# Tuning an antibody against a BON domain-containing protein

The target was a BON domain-containing protein from Planobispora siamensis.

Target sequence: TGKIVGTVHQGDLLKIFMRSAADLRREVVRALAGLDFATDGVTVAVEDGVITLGGRVALCSQIAPLVAAVESVDGVTGVEDAVTFTVDDLVAAPMPFL

Starting antibody Fv, with its heavy (H:) and light (L:) chains each numbered sequentially: VH: QVQLQQSRAELARPGASVKMSCKASGYSSTLNQLQWVKQRPGQALEWIGYIILDYDIGKNNQKFKDKATLTADKSSSTAYMQLSSLTSDDSAVYYCARRDDDDDYWGQGTTLTVSS VL: DIVLTQSPAILSVTPGDSVSLSCRASQSVSNVAHWYQQRSHESPRLLITYSFIRASGIPSRFSGNGSGTDFTLNINSVETEDFGMYFCQQGWSWPYTFGGGTKLEIK

Co-folded model of the target and the binder:
């Protein structure tokens, strides 16, 4: 939420905030479902418009479009990227890494 | 401890609709994304779509857009698939399934028989 | 839709033989190819995910490799419980698609 512009009743502010938070979470999940790759391993936490993404995607190259999709959701004020990957396809690394 | 329990076998007439279910038990911290898959006897698997249980949001294979409707009920942890305008081509076993990283979990399948 | 072509359609082998099953995609699917086993009258079971990663509990006689369009499932020293159907699946692009399968049967 940011600075309030204009005059509103106290009850209206609470309704807007609660509805906006629930709507934001749903829209983030919808954005993830719109991607052309599996996002079932991704976790989503929402606090005050900041989205924390965790969990795992298949390919390292999928993280950037994942984050970008979430950043583009109206109402998202920040994204914390904690997502991991199974295969690092950006460096053509051998499959076993260690 | 993740289990997927599917509804009982269905017998239906051409032109009818059926609605089958997949109840998920055992909780995971990831999104509860349940896949639906069709298998006709002796044939390959076909992906129908998925549904995210907690949000009732999903994606369908275009091939099944007018055939299958996927929904979810968060309170009962149950996913539903309704098949409409049934024909003999819809006779198959239908599976629900879920992935957790390198593991998968499959329901036991629901057999649909469409006969006149 | 991405077409996955599996070959051969049928492999007749004796327990102890080593075999390779092929899956070819009509376009690149990067490393996002998975292998499933389905024994008669059972639900499918994940064997290999992302081309080469064994699922939990899968014996080491199963291995996978490949990227792009060509993928291979290897079974070293086939055991009697290995007979059944094997499917590849791509998870790169919607809609997900499966190959037609390879039946591994006892000679």
């Amino acid at each position: 939420t940011g600075k309030i512009v204009g005059t509103v009743h106290q009850g209206d502010l609470l309704k807007i905030f609660m509805r906006s938070a629930a709507d934001l979470r749903r829209e983030v999940v919808r954005a993830l479902a719109g991607l052309d790759f599996a996002t079932d391993g991704v976790t989503v936490a929402v606090e005050d418009g900041v989205i924390t993404l965790g969990g795992r995607v298949a390919l390292c190259s999928q993280i950037a479009p994942l984050v970008a999709a979430v950043e583009s959701v109206d109402g998202v004020t920040g994204v914390e990227d904690a997502v991991t990957f199974t295969v690092d396809d950006l460096v053509a690394a051998p499959m076993p890494f260690l | 401890q993740v289990q997927l329990q599917q509804s009982r076998a269905e017998l239906a007439r051409p032109g009818a609709s059926v609605k089958m279910s997949c109840k998920a038990s055992g909780y995971s911290s990831t999104l509860n994304q349940l896949q639906w898959v069709k298998q006709r006897p002796g044939q390959a698997l076909e992906w129908i779509g998925y549904i995210i249980l907690d949000y009732d949001i999903g994606k369908n294979n275009q091939k099944f857009k007018d055939k299958a409707t996927l929904t979810a009920d968060k309170s009962s942890s149950t996913a539903y698939m309704q098949l409409s305008s049934l024909t003999s081509d819809d006779s198959a076993v239908y599976y629900c399934a879920r992935r957790d990283d390198d593991d998968d979990y499959w329901g036991q399948g629901t057999t649909l028989t469409v006969s006149s | 839709d991405i077409v996955l072509t599996q070959s051969p359609a049928i492999l007749s082998v004796t327990p102890g033989d080593s075999v390779s099953l092929s899956c070819r995609a009509s376009q690149s699917v990067s490393n996002v190819a998975h292998w499933y086993q389905q024994r008669s009258h059972e639900s499918p079971r994940l064997l290999i995910t992302y081309s080469f990663i064994r699922a939990s509990g899968i014996p080491s006689r199963f291995s996978g490799n490949g990227s792009g369009t060509d993928f291979t499932l290897n079974i070293n020293s086939v055991e009697t419980e290995d007979f059944g159907m094997y499917f590849c699946q791509q998870g790169w692009s919607w809609p997900y698609t499966f190959g037609g399968g390879t039946k591994l049967e006892i000679k």

All the structures and binding effects described here came from computation, not from measurement.

## Design 1: L:S30N and L:Y50N

The binder with L:S30N and L:Y50N was predicted to outbind the starting design. In CDR-L1, L:Ser30 had only grazed the target's Leu59. The longer asparagine rested against that leucine and hydrogen-bonded to the target's Asp89. In CDR-L2, L:Tyr50 had lain against the target's Ala58 and Thr86, whereas asparagine only brushed them and Val87.

The new hydrogen bond may have outweighed the lost packing, but neither change was tested alone. Both were carried forward in what became the current lead.

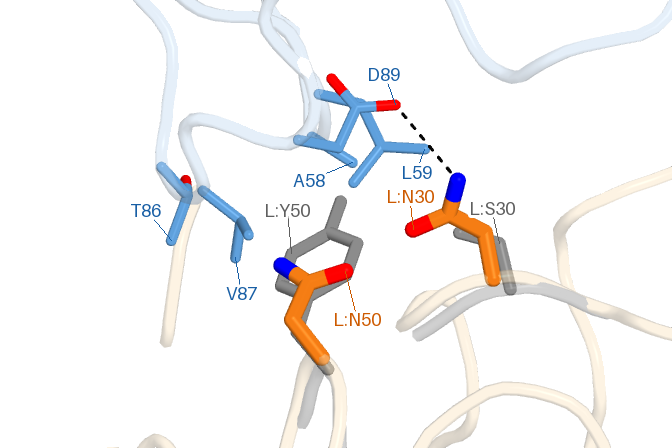
L:S30N and L:Y50N, with old side chains in gray, new ones in orange, and the target's Ala58, Leu59, Thr86, Val87 and Asp89 in blue. These views use one predicted model apiece and draw its polar contacts as dashes; the text counts only contacts that most of the models share.

## Design 2: L:N30D and L:S93A

The binder was changed by L:N30D and L:S93A, and predicted binding suffered. Aspartate kept the contact with the target's Leu59 but replaced the hydrogen bond to Asp89 with a close approach of like charges. In CDR-L3, L:Ser93 had lightly touched the target's Asp36, while alanine made no consistent contact. Repulsion from Asp89 seemed the likelier cause, though the pair could not be disentangled. Neither change was kept.

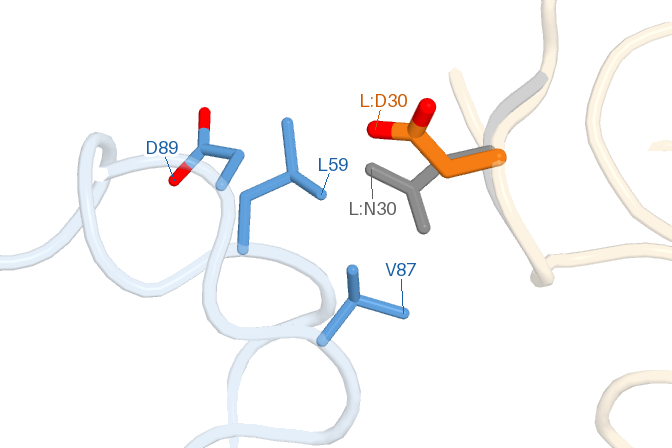
L:N30D near the target's Leu59, Val87 and Asp89, with the old binder overlaid on the new pose.

## Design 3: H:Q33A and L:N30T

With H:Q33A and L:N30T, the binder was expected to bind far less avidly than the current lead. H:Gln33, in CDR-H1, had hydrogen-bonded to the target's Thr39 and leaned on Asp40, while L:Asn30 had engaged the target's Leu59 and Asp89. The variant could not be placed reliably on the target, so its contacts were unknown. Either shortened side chain could have been responsible, and both were dropped.

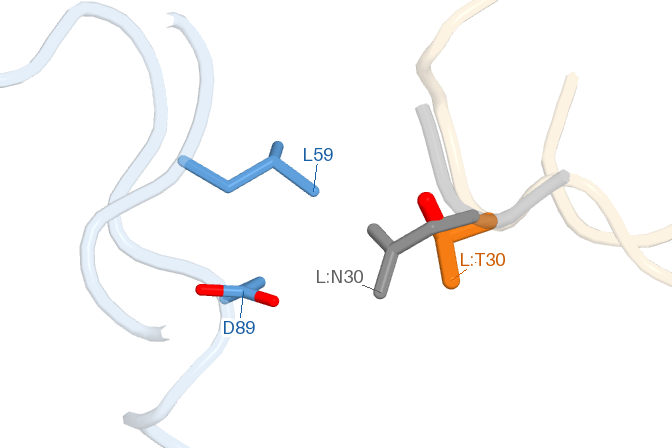
L:N30T beside the target's Leu59 and Asp89, with the variant overlaid on the earlier design's pose.

## Design 4: H:Q33K

H:Q33K yielded a binder modelled to grip the target less firmly than the current lead. Lysine preserved the hydrogen bond to the target's Thr39 and the packing against Asp40, and it added a salt bridge to that aspartate. Elsewhere, L:Tyr96 gained contact with the target's Ala38.

These contacts did not explain the decline. One possibility is that stripping water from a charged lysine cost more than the salt bridge returned. Glutamine stayed.

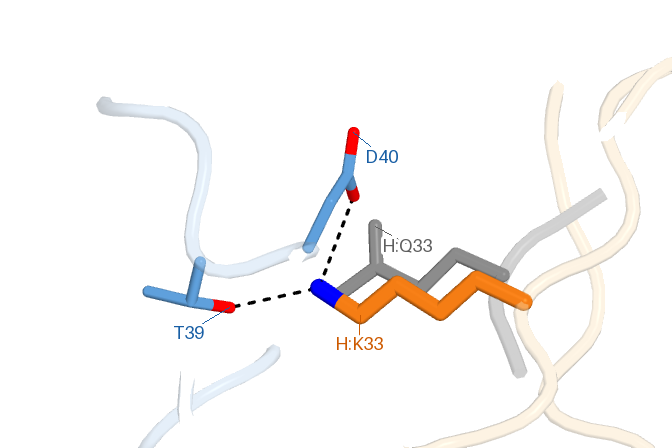
H:Q33K with the target's Thr39 and Asp40.

## Design 5: H:Q33A

The computation estimated that H:Q33A alone greatly diminished binding. No dependable pose emerged, so this change was enough to produce a loss like that in design 3, leaving the effect of L:N30T unknown. Alanine's side chain cannot hydrogen-bond to the target's Thr39 and has little reach toward Asp40. Since lysine kept those contacts and suffered less, the position appeared to need a long polar side chain, preferably a neutral one.

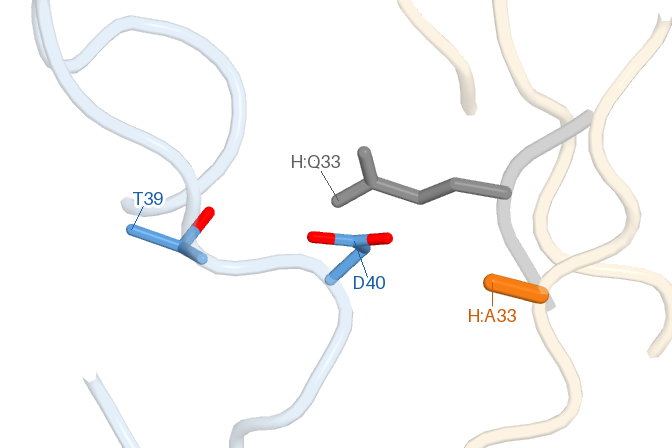
H:Q33A with the target's Thr39 and Asp40.

## Design 6: H:L31F

With H:L31F made, the binder was predicted to bind much worse than the current lead. H:Leu31, in CDR-H1, had nestled against Val29 on a target helix. Phenylalanine is also hydrophobic, but its ring is larger and more rigid, and it may not have fitted. Without a trustworthy pose for the variant, crowding remained a guess.

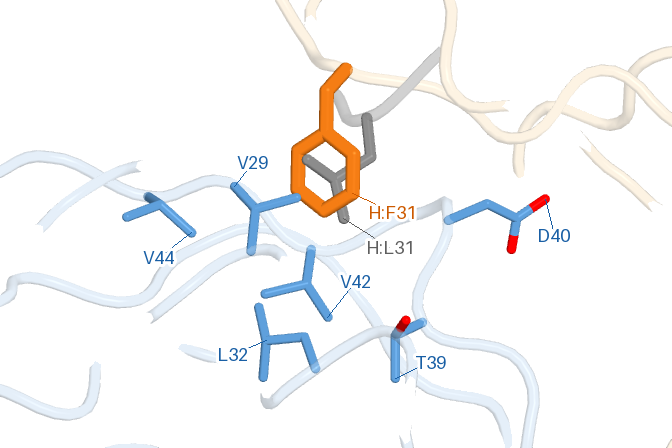
H:L31F among the target's Val29, Leu32, Thr39, Asp40, Val42 and Val44.

## Design 7: H:L31D and L:I53N

The binder with H:L31D and L:I53N fell far short of the current lead in predicted binding. Its position on the target was uncertain. L:Ile53, in CDR-L2, had only skimmed the target's Thr86, whereas H:Leu31 had made a hydrophobic contact with the target's Val29. Putting a charge against that valine was the more suspicious change, although it was not isolated. Both original residues were retained.

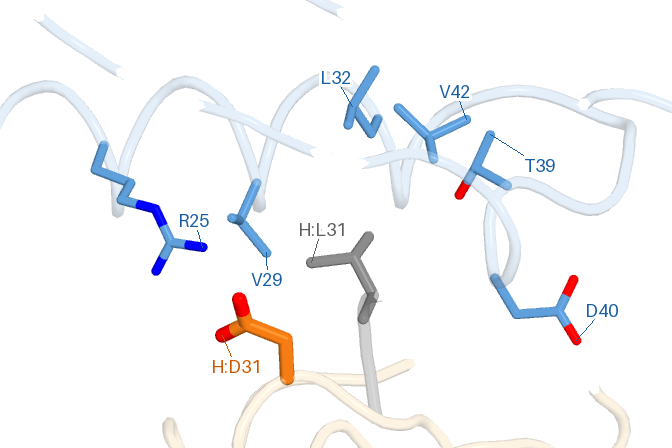
H:L31D overlaid on the earlier design's pose, near target residues including Val29, Leu32 and Asp40.

## Design 8: L:F52H

The next change was L:F52H, and what followed was weaker computed binding. L:Phe52, in CDR-L2, had sat against Val87 in a target loop, and histidine hardly reached it. The smaller, more polar ring was probably a poorer partner for valine's methyl groups, and phenylalanine remained.

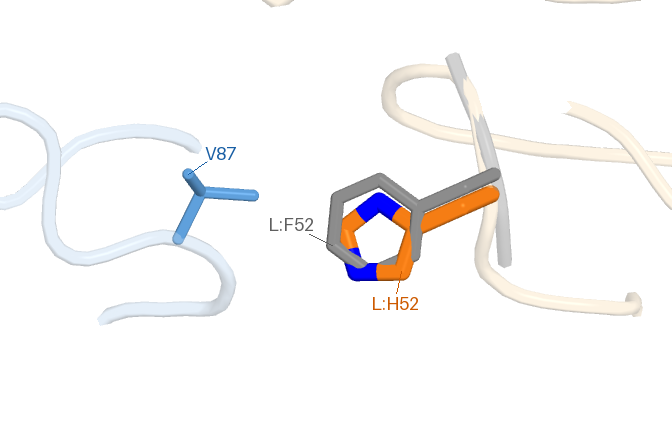
L:F52H beside the target's Val87.

## Design 9: L:W92Y

The binder with L:W92Y was expected to bind far more avidly than the current lead. At this CDR-L3 position, tryptophan and tyrosine both pressed against the target's Leu59, so the contacts alone did not account for so large a gain. Tyrosine may have offered the leucine an aromatic face with less bulk to accommodate. This design became the current lead, carrying L:S30N, L:Y50N and L:W92Y.

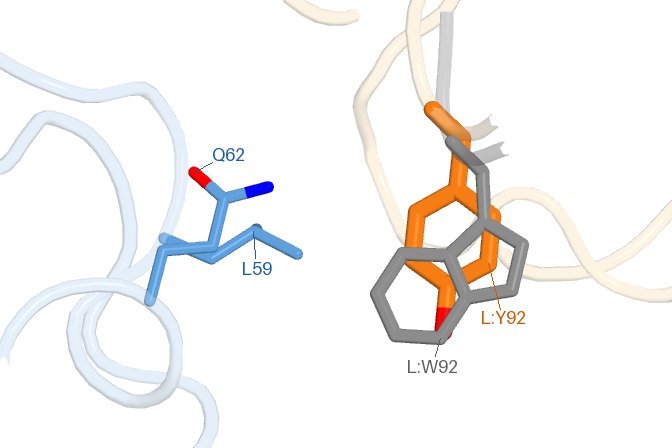
L:W92Y with the target's Leu59 and Gln62.

## Design 10: H:I57K

H:I57K yielded a binder predicted to hold the target far less firmly than the current lead. H:Ile57, in CDR-H2, had rested on Arg30 in the target's helix. Arginine has a hydrocarbon stem that suits such packing, but its positive tip could repel a lysine. That explanation was tentative because the variant gave no reliable complex, and the change was discarded.

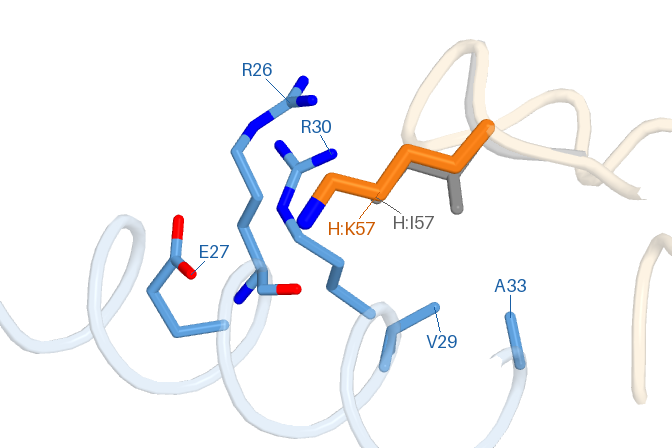
H:I57K overlaid on the earlier design's pose, near the target's Arg26, Glu27, Val29, Arg30 and Ala33.

## Design 11: H:I57V

H:I57V was estimated to diminish binding relative to the current lead. Valine still lay against the target's Arg30, as isoleucine had, so no lost contact explained the result. Being one carbon smaller, it may simply have covered less of the helix. Isoleucine stayed.

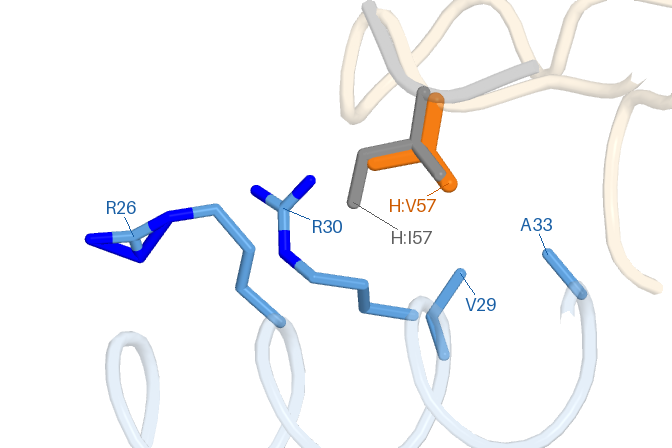
H:I57V with the target's Arg26, Val29, Arg30 and Ala33.

## Design 12: H:I57Y

Once H:I57Y was made, the binder was predicted to bind much worse. Tyrosine kept the contact with the target's Arg30, added one with Val29, and hydrogen-bonded to the backbone of Arg26 and Arg30. However, nearby H:Tyr55 lost its backbone hydrogen bond to the target's Arg26.

The large ring may have made its contacts by disturbing the rest of the loop. Together, the three replacements suggested a site suited to a nonpolar side chain of isoleucine's size, and none was kept.

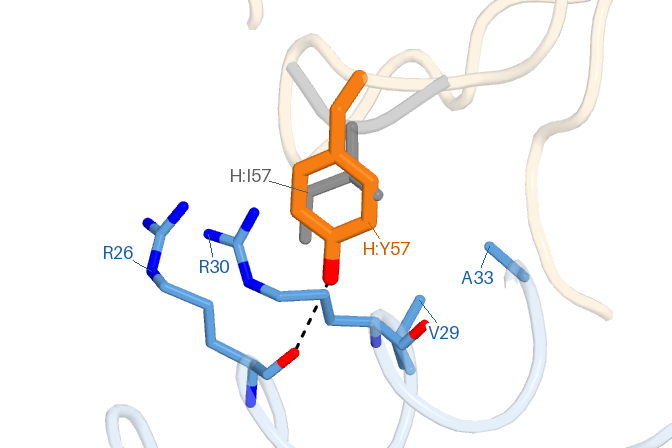
H:I57Y with the target's Arg26, Val29, Arg30 and Ala33.

## Design 13: H:R99D

The binder with H:R99D was computed to underperform the current lead by a wide margin. H:Arg99, in CDR-H3, had made only glancing contact with the target's Asp40. Aspartate put a negative charge close to that acid, and H:Leu31 also lost its contact with the target's Val29. Repulsion plausibly shifted the heavy chain, since charges can matter even where side chains scarcely meet. Arginine was retained.

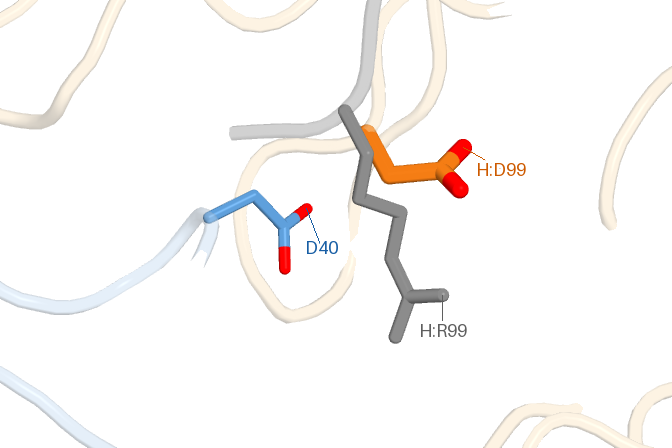
H:R99D near the target's Asp40.

## Design 14: L:V32L

The binder was changed by L:V32L, and modelled binding declined. In CDR-L1, leucine touched the target's Ala58 and Leu59 just as valine had. But L:Asn50, which in the current lead had settled against the target's Thr86, lost that contact. The longer side chain may have propped the surfaces apart, and valine stayed.

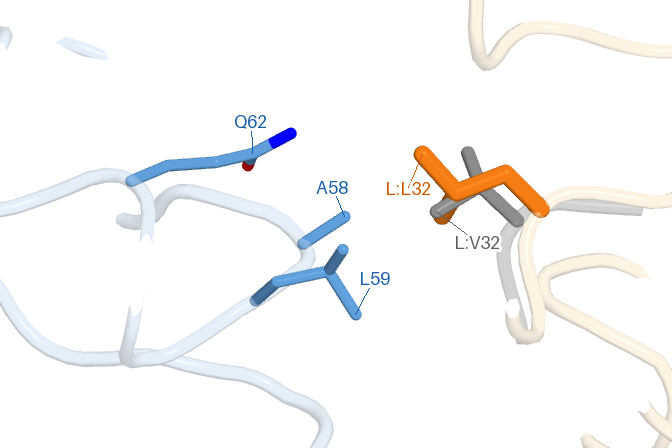
L:V32L with the target's Ala58, Leu59 and Gln62.

## Design 15: L:W94Q

With L:W94Q, the binder was expected to bind more avidly than the current lead. Both residues at this CDR-L3 position lay against the target's Asp36 and shared a backbone-to-backbone hydrogen bond with it. Elsewhere, H:Gln33 regained its hydrogen bond to the target's Thr39, which had been absent in design 9.

Removing the bulky indole may have let this target loop settle better across both chains. The change was carried forward, making this design the current lead.

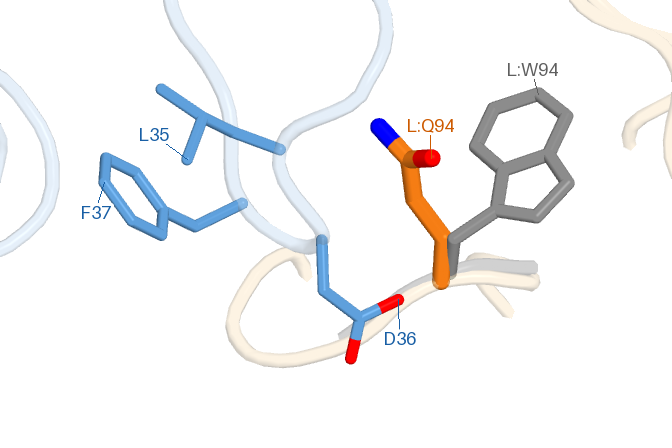
L:W94Q with the target's Leu35, Asp36 and Phe37.

## Design 16: L:Q94M and L:Y96F

L:Q94M and L:Y96F yielded a binder predicted to grip about as firmly as the current lead. Methionine preserved the backbone hydrogen bond and packing with the target's Asp36. Phenylalanine, also in CDR-L3, still touched the target's Ala38 but lacked the hydroxyl that had bonded to its backbone. Meanwhile, H:Lys59 gained a hydrogen bond to the backbone of the target's Gly34, and L:Ser93 lost one to the target's Asp36.

Gains and losses may have cancelled, or each change may have mattered little. Neither was adopted.

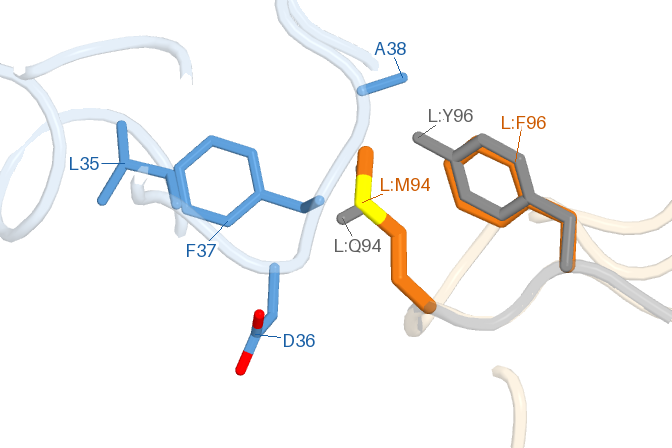
L:Q94M and L:Y96F with the target's Leu35, Asp36, Phe37 and Ala38.

## What the predictions favored

The best binder overall was design 15, predicted to bind far better than the start. It carried L:S30N, L:Y50N, L:W92Y and L:W94Q.

Final sequence: VH: QVQLQQSRAELARPGASVKMSCKASGYSSTLNQLQWVKQRPGQALEWIGYIILDYDIGKNNQKFKDKATLTADKSSSTAYMQLSSLTSDDSAVYYCARRDDDDDYWGQGTTLTVSS VL: DIVLTQSPAILSVTPGDSVSLSCRASQSVNNVAHWYQQRSHESPRLLITNSFIRASGIPSRFSGNGSGTDFTLNINSVETEDFGMYFCQQGYSQPYTFGGGTKLEIK

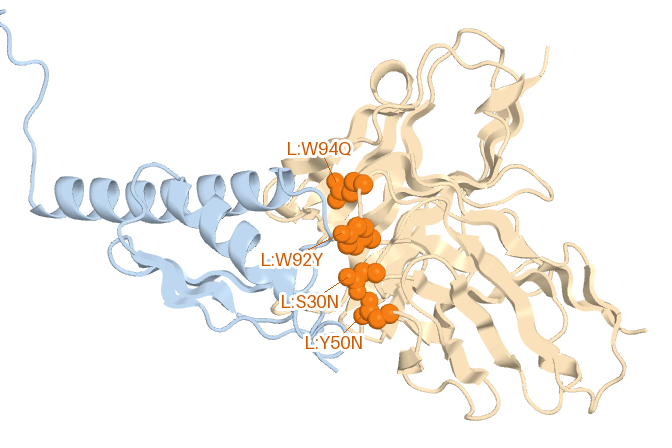
The whole final complex, with the target in pale blue, the binder in pale orange, and side chains that differ from the start as orange spheres.

Along the target's helix, the predictions favored medium-sized hydrophobic residues at H:Leu31 and H:Ile57. At the target's Thr39 and Asp40, they favored the neutral, polar H:Gln33. The final model also featured contacts from positions never varied: H:Tyr55 against the target's Arg25, Arg26 and Val29, hydrogen bonds from H:Thr30 and H:Lys59 to the target's backbone, and salt bridges from H:Asp101 and H:Asp102 to its Arg56.

Around the target's Leu59, the preferred set was a compact L:Val32, an aromatic L:Tyr92, and L:Asn30, whose amide also reached the target's Asp89. The target's Val87 suited the nonpolar ring of L:Phe52, while its Asp36 suited a slender, flexible residue such as L:Gln94.

The predictions argued against acids near the target's Asp40 and probably Asp89, lysine beside its Arg30, truncating H:Gln33, and extra bulk at H:Leu31, H:Ile57 or L:Val32. Added hydrogen bonds or salt bridges did not guarantee better predicted binding, and the clearest gains came from trading CDR-L3 tryptophans for smaller side chains that kept the same contacts.